The target is an AlpA family phage regulatory protein from Burkholderiales.

Target sequence: MNQQNTAPGADQKPQYARATATAQHLCIGKSTLWQWCGSGPGSRPGFPKPIKAGPKVSLFNITAIEAYLKAQAEQVAP

Starting antibody Fv, with heavy and light chains each numbered sequentially: VH: EVQLVQSGAEVKKPGESLKISCKGSGYSFDKYIIGWVRQMPGKGLEWMGYINPYTGATRYSEKFKVQVTISADKSISTAYLQWSSLKASDTAMYYCARPHIFEGDEDGTDVWGQGTLVTVSS VL: DIVMTQTPLSLSVTPGQPASISCRSSQSLLDSDGVTYLHWYLQKPGQSPQLLIYEASNRASGVPDRFSGSGSGTDFTLKISRVEAEDVGVYYCMQTVDEQYTFGQGTKVEIK

Here is the predicted structure of the unmutated complex.
Amino acid sequence: MNQQNTAPGADQKPQYARATATAQHLCIGKSTLWQWCGSGPGSRPGFPKPIKAGPKVSLFNITAIEAYLKAQAEQVAP
Amino acid sequence: EVQLVQSGAEVKKPGESLKISCKGSGYSFDKYIIGWVRQMPGKGLEWMGYINPYTGATRYSEKFKVQVTISADKSISTAYLQWSSLKASDTAMYYCARPHIFEGDEDGTDVWGQGTLVTVSS
Amino acid sequence: DIVMTQTPLSLSVTPGQPASISCRSSQSLLDSDGVTYLHWYLQKPGQSPQLLIYEASNRASGVPDRFSGSGSGTDFTLKISRVEAEDVGVYYCMQTVDEQYTFGQGTKVEIK
């Protein structure tokens, strides 16, 4: 049977990481990451918020964050 | 097979520009950062910086931030390291790497390019 | 920048004998998230570096269990329980706890 199914990755599995690894991946400072999550002047409306996996463990959905950032770039520039 | 393949060795003179490349294959290139590491002849490893190919964002080592430019073209799965004006002290081996950065990934390993030797001499 | 200091800078080991490499950092590598951002790499002769241990004590995929990492805070150790010929090369510790990543100066391991 020769199945020519070539559309992998259309439904990517979410990737989670703690704040330090997330900031590394996004190439930003950890303080900037937290600022984006907040409600103050540096916050980003609709930014994917981390989930609490424990009392001191917050997990960021890197896949969702990158999709968010891509969507914002498409709204501002062609 | 996941690979990072770098451009070939370079012999340059001081003052010349140079752009070396790192092409990823076997994986979704824009899902992982790419870092650059310098190794001067007979010396240890030095981290230079990294780039997120999806967003284009970069972070540099303070030592290197005014000396090199890191960029990527995700449409061809390629990251770049560039000098506008080479110095003899830039003579080194340069590696690109895709570090392991995702929590919960039990594969737990990185991927490195084969290295690009840059020789700068008059 | 966080200074990473390795000792010894070189060692010669009889095959089958253990080896131990120390790495000391100028600041704690334990982050507020409970993770210790200390990693070990091996660069075999003529090859690119490869990850051995991540986050102080986790073996990377494909790394034999004769390699183990331990330590906390500022003092870390890589152990090779029984050195084999393929283990020769230069071992580096590296920190990624802050945004200015730094390597130790390397430890050359040779077979005598």

All structures and binding effects described here are computed estimates that await experimental confirmation.

The first design carries heavy R59F, replacing an arginine that lies against target C27 and I28 and hydrogen-bonds to the I28 backbone. Introduced into the binder, the mutation lowers predicted affinity. The variant has no reliable pose, but phenylalanine's inability to donate that hydrogen bond is a plausible cause. The starting Fv remains the current lead.

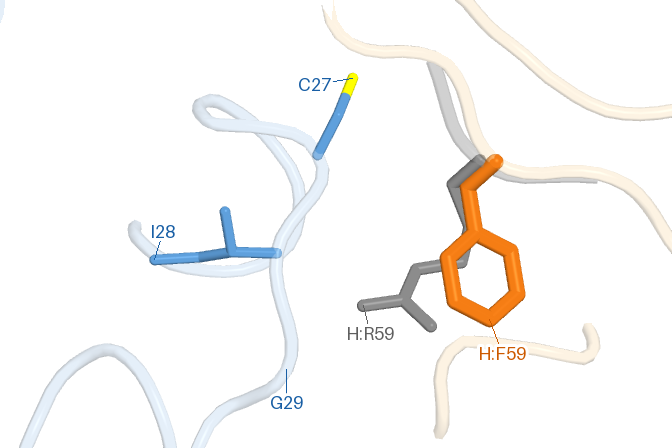
Heavy R59F is overlaid on the earlier pose near target C27, I28 and G29, with the old side chain gray, the new one orange and target residues blue. Each close-up shows one of several predicted models, with close polar atoms joined by dashes; only those that persist from model to model count as bonds in the text.

Heavy A57S adds a hydroxyl to an alanine that rests on target C27. The modelled interface after this mutation is less stable. The serine's contacts are uncertain, though a polar group may be poorly suited to this small nonpolar contact.

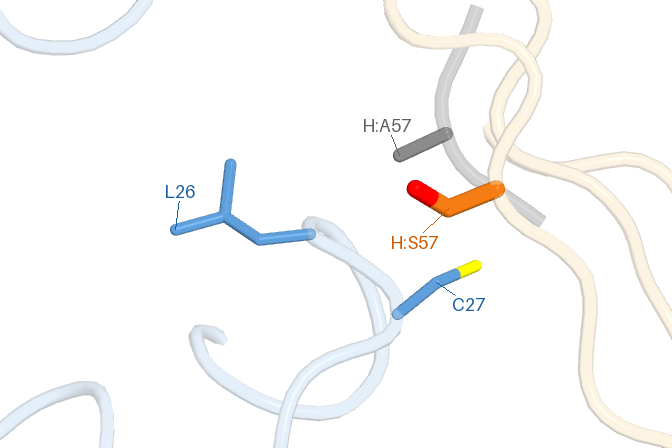
Heavy A57S is shown beside target L26 and C27.

Heavy E103 forms a salt bridge with target R18 and a backbone-to-backbone hydrogen bond with target Y16. Its mutation in heavy E103S is expected to worsen binding. No dependable pose emerges; since serine retains the backbone groups, the missing charge is the likelier cause.

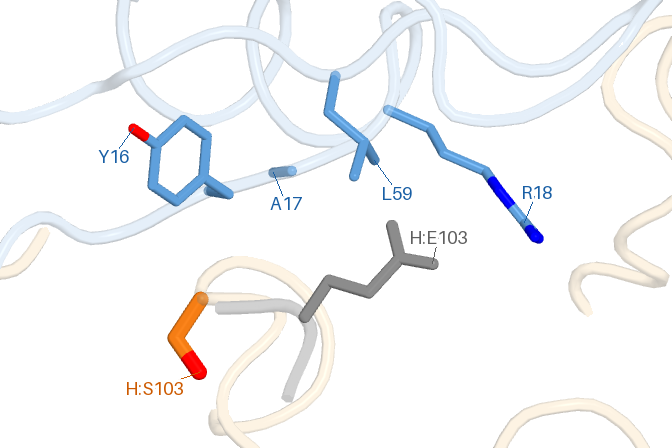
Heavy E103S is overlaid on the earlier pose near target Y16, A17 and R18.

The next design combines heavy A57S, at the contact with target C27, and heavy E103T, at the contact with target Y16 and R18. Against the current lead, the pair loses on predicted binding. Its geometry is unresolved, and either the added hydroxyl at heavy 57 or the lost charge at heavy 103 could contribute.

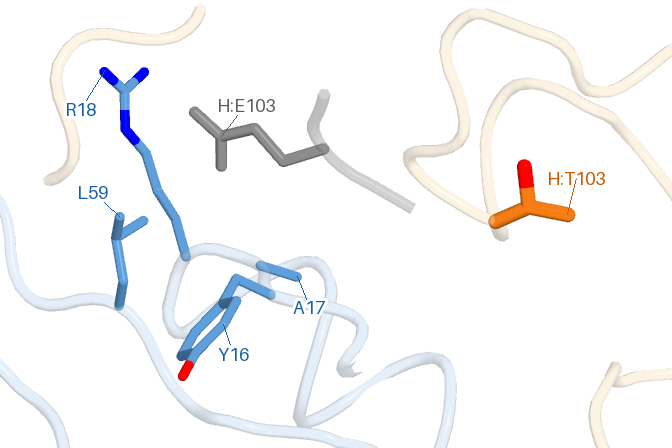
Heavy E103T is placed on the earlier pose beside target Y16, A17 and R18.

Heavy T55L alters a CDR-H2 threonine that has no consistent contact with the target. The computed verdict is a large gain. The leucine lies against target E66 and L69, and its longer nonpolar side chain probably covers helix surface that threonine cannot reach. The gain comes despite heavy K74 now sitting near the like charge of target K70. This design becomes the current lead.

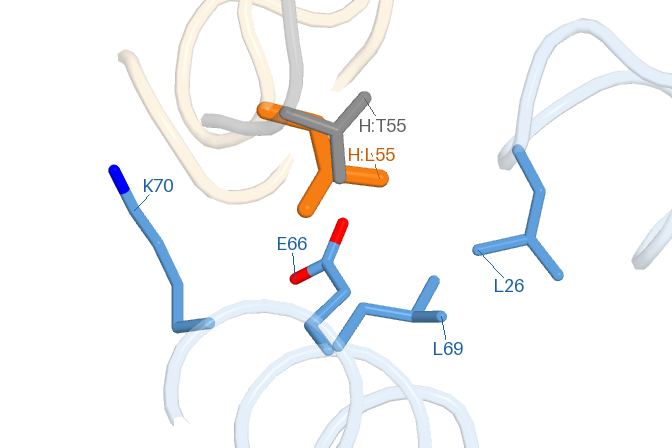
Heavy T55L is shown with target L26, E66, L69 and K70.

Heavy N52S and heavy Y54A come together. The asparagine hydrogen-bonds to target E66 and the backbone of target H25, while the tyrosine lies along target E66 and K70, with a backbone hydrogen bond to the latter. The variant's predicted engagement with the target fades sharply. It cannot be placed with confidence, and both shorter side chains may fall short of their former partners.

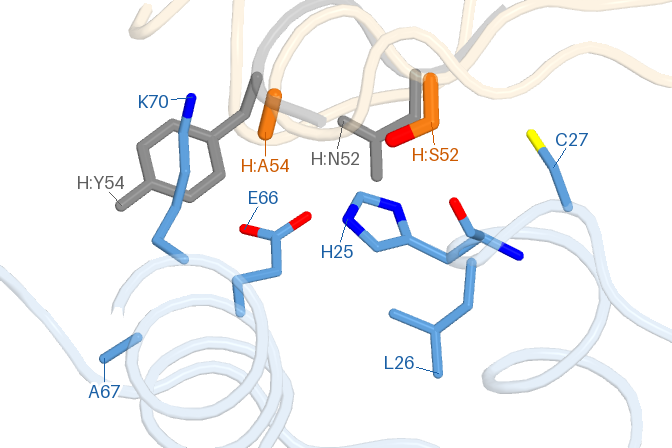
Heavy N52S and Y54A are overlaid on the earlier pose near target H25, E66 and K70.

Heavy I51W changes a residue that only grazes target C27, and the accompanying light D31E lengthens an aspartate that hydrogen-bonds to target T20 and pairs with the charge of target K30. Together they give a severely compromised predicted affinity and no trustworthy pose. Tryptophan may distort CDR-H2, or glutamate may misalign the polar contacts, but the effects cannot be separated.

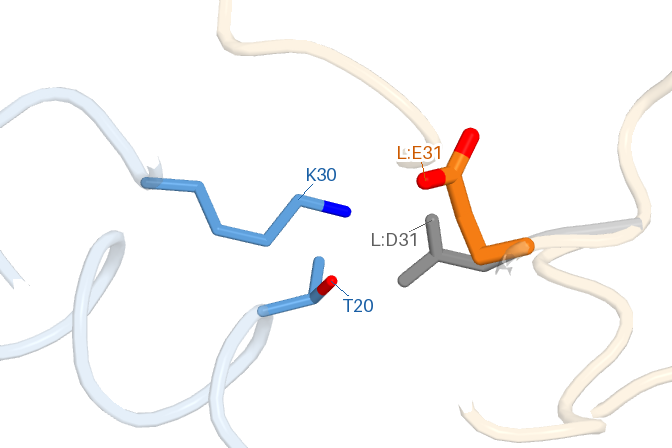
Light D31E is placed on the earlier pose beside target T20 and K30.

Heavy Y54P replaces the tyrosine that contacts target E66 and K70 and bonds to K70 through its backbone. The interface after this mutation is predicted to be far less stable. New contacts are undetermined, but proline both removes the ring and constrains the backbone, which could disturb either interaction.

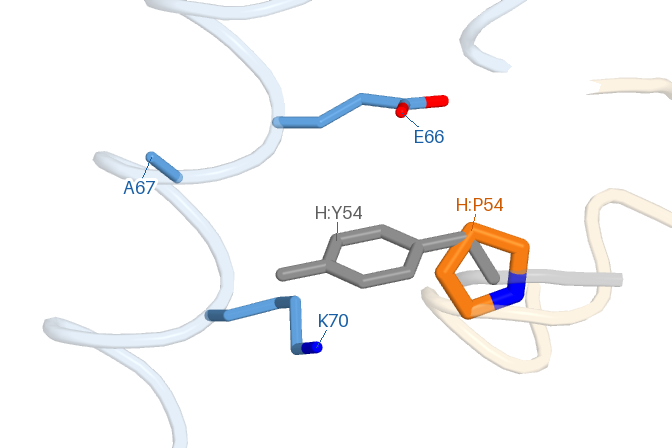
Heavy Y54P is shown with target E66, A67 and K70.

Consider heavy L55Y with light Y37R, which replace the leucine against target E66 and L69 and the tyrosine against target T20. The combination is expected to worsen binding greatly, and it yields no clear pose. The ring may fit the helix poorly, or the new arginine may be repelled by nearby target R18.

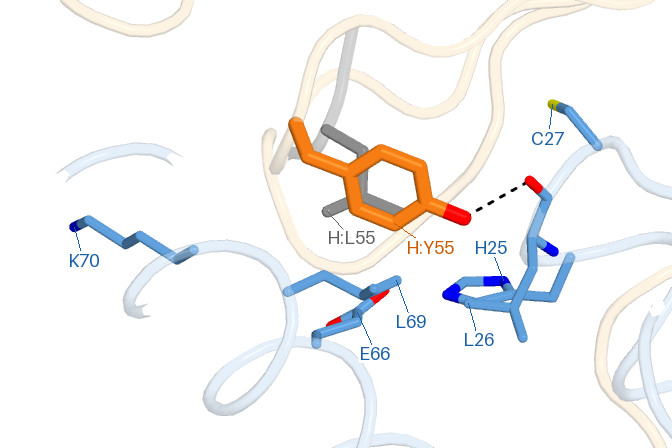
Heavy L55Y is shown among target L26, E66, L69 and K70.

Heavy R59S shortens the arginine that touches target C27 and hydrogen-bonds to the backbone of target I28. Against the current lead, it loses heavily on predicted binding. The bound geometry is uncertain, but the serine and phenylalanine results together suggest that this position needs both reach and a hydrogen-bond donor.

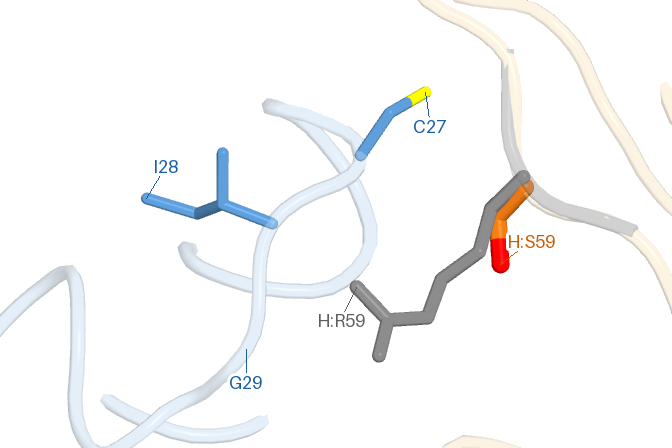
Heavy R59S is overlaid on the earlier pose near target C27, I28 and G29.

Heavy K31Y replaces a CDR-H1 lysine in only glancing contact with target K13, Q15 and H25. The computed result is a loss. The tyrosine settles against target K13, and hydrogen bonds appear from heavy Y32 to target D11 and from the light T96 backbone to target Q24. However, heavy I33 loses its contact with target Q24, which may outweigh these additions.

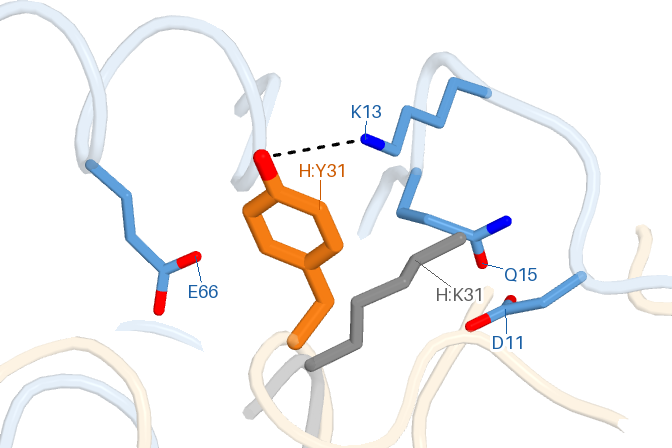
Heavy K31Y is shown with target D11, K13 and Q15.

Heavy L55Y is next paired with heavy E103Q, changing the leucine against target E66 and L69 and the glutamate bonded to target Y16 and R18. Modelled engagement weakens greatly. The tyrosine contacts target L26 and L69, and the glutamine keeps the backbone bond to target Y16 but lacks the salt bridge. Heavy N52 and Y54 lose their contacts with target E66, as does heavy I33 with target Q24. New hydrogen bonds to target Q15, C27 and K30 apparently fail to compensate, and either mutation may contribute to the loss.

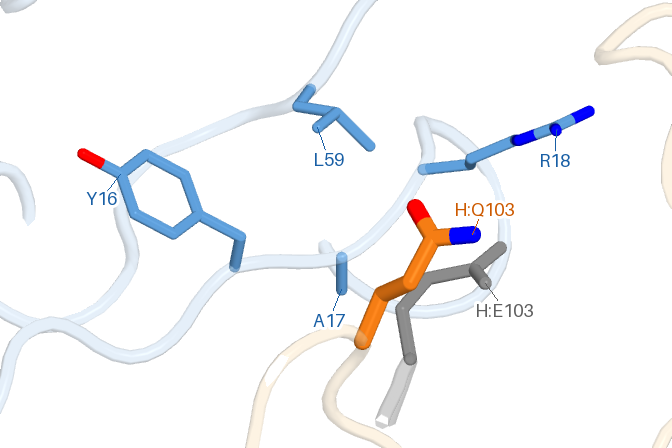
Heavy E103Q is shown beside target Y16, A17 and R18.

Heavy F102L and light T96N replace a phenylalanine resting on target Q15, H25 and I62 and a threonine that just brushes target T20. Introduced together, they improve predicted affinity. The leucine makes only faint contact with target A17 and I62, whereas the asparagine hydrogen-bonds to target Q24. The light V97 backbone also bonds to target K30, and light E99 meets target A23 and Q24. Closer engagement of CDR-L3 may explain the gain, although neither mutation is tested alone. Both are carried into the current lead.

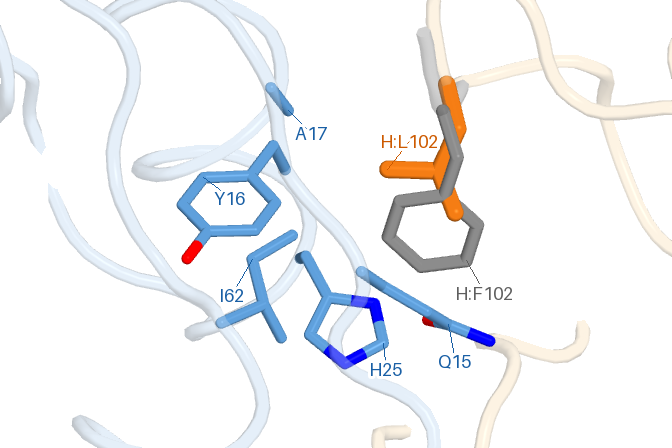
Heavy F102L is shown with target Q15, A17, H25 and I62.

Heavy K31Y is tested on this new background, where the lysine skims target Q12, K13 and H25. The resulting interface is computed to be much less stable. No reliable pose is available, and the lysine's marginal contacts do not explain so large an effect.

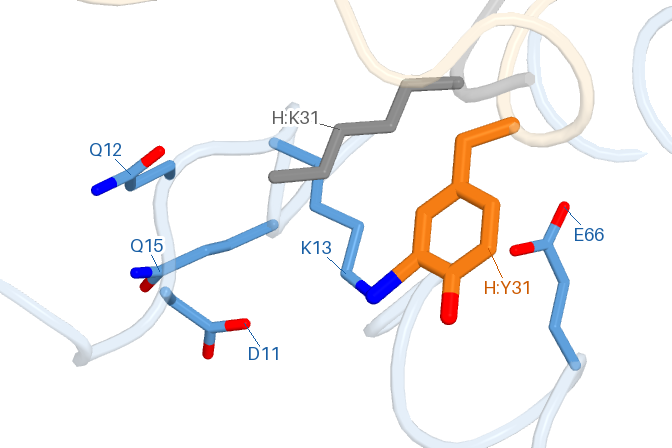
Heavy K31Y is shown near target D11, Q12, K13 and Q15.

Heavy R59F also recurs, now replacing an arginine that rests on target C27 without the hydrogen bond to target I28. It is expected to worsen binding markedly, and its contacts are again unresolved. That bond is therefore unlikely to be the whole explanation, and arginine's flexibility or charge may also matter.

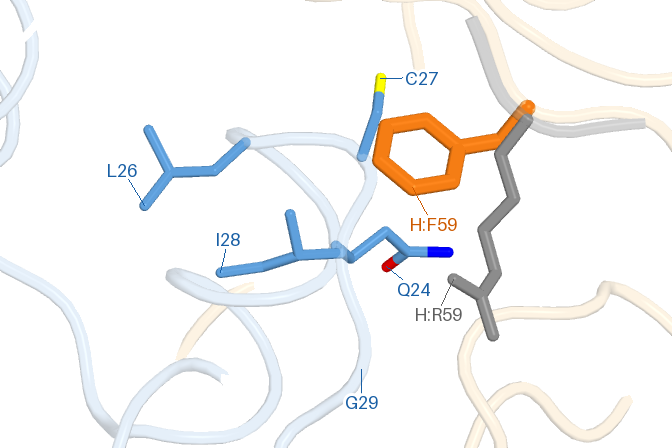
Heavy R59F is placed on the earlier pose beside target Q24, C27 and I28.

Heavy K31F puts phenylalanine in place of the lysine at the edge of target Q12, K13 and H25. Against the current lead, it is predicted to lose by a wide margin, with no settled pose. The tyrosine hydroxyl is thus probably not the main difficulty at this position, which may instead disfavor an aromatic ring or the loss of charge.

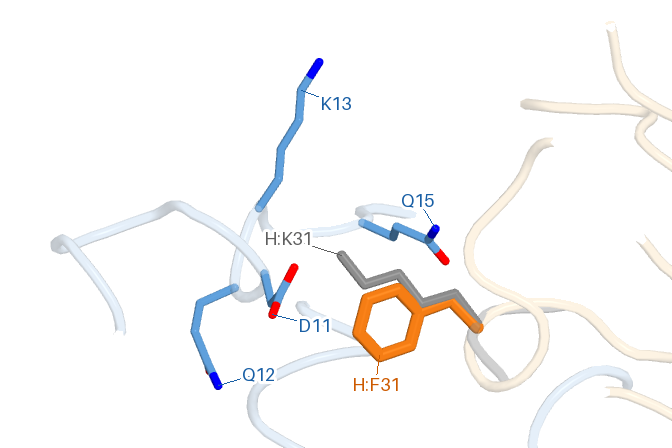
Heavy K31F is overlaid on the earlier pose near target D11, Q12, K13 and Q15.

Light Y101W enlarges a CDR-L3 tyrosine that, in the current lead, lies against target Q24 without hydrogen-bonding to it. The computed verdict is a gain. The tryptophan forms a hydrogen bond with target Q24, and heavy R59 regains its bond to the backbone of target I28. The indole NH is plausibly better placed for the glutamine than the tyrosine hydroxyl is in this background. This design becomes the current lead.

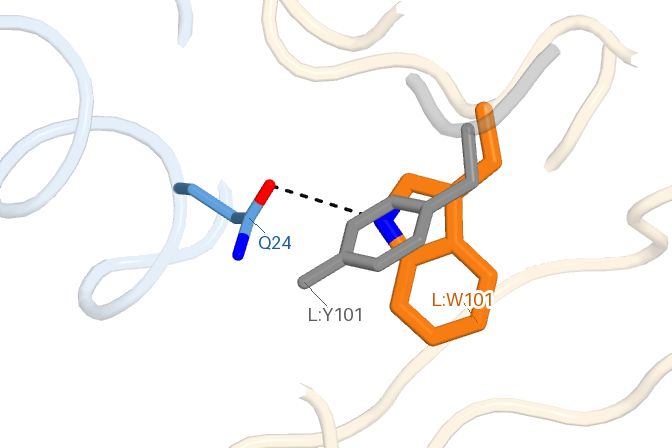
Light Y101W is shown beside target Q24.

Heavy Y54W enlarges the tyrosine that lies along target E66 and K70. The variant's predicted engagement with the target declines. Tryptophan preserves both contacts and the backbone hydrogen bond to target K70, but heavy E103 no longer sits closely against target R18. The local contacts do not explain the loss, although the larger ring may shift the binder's overall fit.

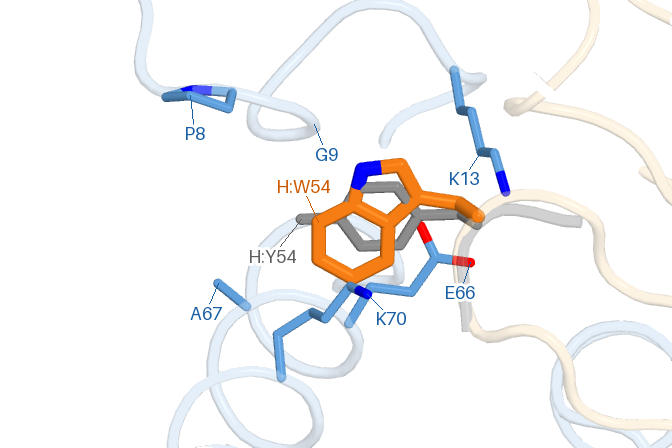
Heavy Y54W is shown with target K13, E66, A67 and K70.

The best design overall carries heavy T55L, heavy F102L, light T96N and light Y101W. It is predicted to bind far better than the starting Fv, and its interface is modelled with moderate confidence.

Final sequence: VH: EVQLVQSGAEVKKPGESLKISCKGSGYSFDKYIIGWVRQMPGKGLEWMGYINPYLGATRYSEKFKVQVTISADKSISTAYLQWSSLKASDTAMYYCARPHILEGDEDGTDVWGQGTLVTVSS VL: DIVMTQTPLSLSVTPGQPASISCRSSQSLLDSDGVTYLHWYLQKPGQSPQLLIYEASNRASGVPDRFSGSGSGTDFTLKISRVEAEDVGVYYCMQNVDEQWTFGQGTKVEIK

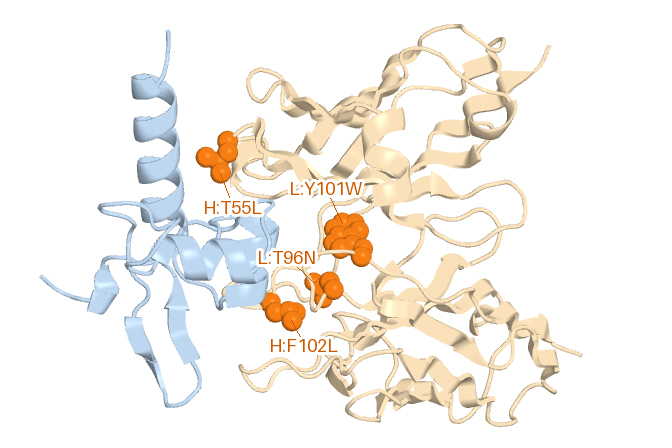
The final complex is shown with the target pale blue, the binder pale orange and the side chains that differ from the start as orange spheres.

The predictions favor a binder whose CDR-H2 covers the target helix at E66, L69 and K70. Leucine at heavy 55 gives the only large gain, and tyrosine at heavy 54 is preferred to both proline and tryptophan. Beside them, heavy N52 supplies hydrogen bonds to target H25 and E66. The target loop at C27 and I28 favors a small nonpolar alanine at heavy 57 and a long, flexible arginine at heavy 59, while target R18 favors an acidic partner at heavy 103.

On the light chain, the predictions favor hydrogen-bonding side chains around target Q24: tryptophan at light 101 and asparagine at light 96, the latter supported only in combination with leucine at heavy 102. Heavy I33 and Y50 flank the same glutamine, light D31 and Y37 meet target T20, and light E99 forms a salt bridge with target K30, although the separate contributions of these residues are untested.

The changes to avoid, on these predictions, are aromatic residues at heavy 31, serine at heavy 57, replacement of heavy Y54 or R59, and removal of the charge at heavy 103. Tyrosine at heavy 55 also fares poorly, though it appears only alongside other mutations. Added bulk or extra hydrogen bonds appear to offer little when they come at the cost of established contacts with target R18, Q24 or E66.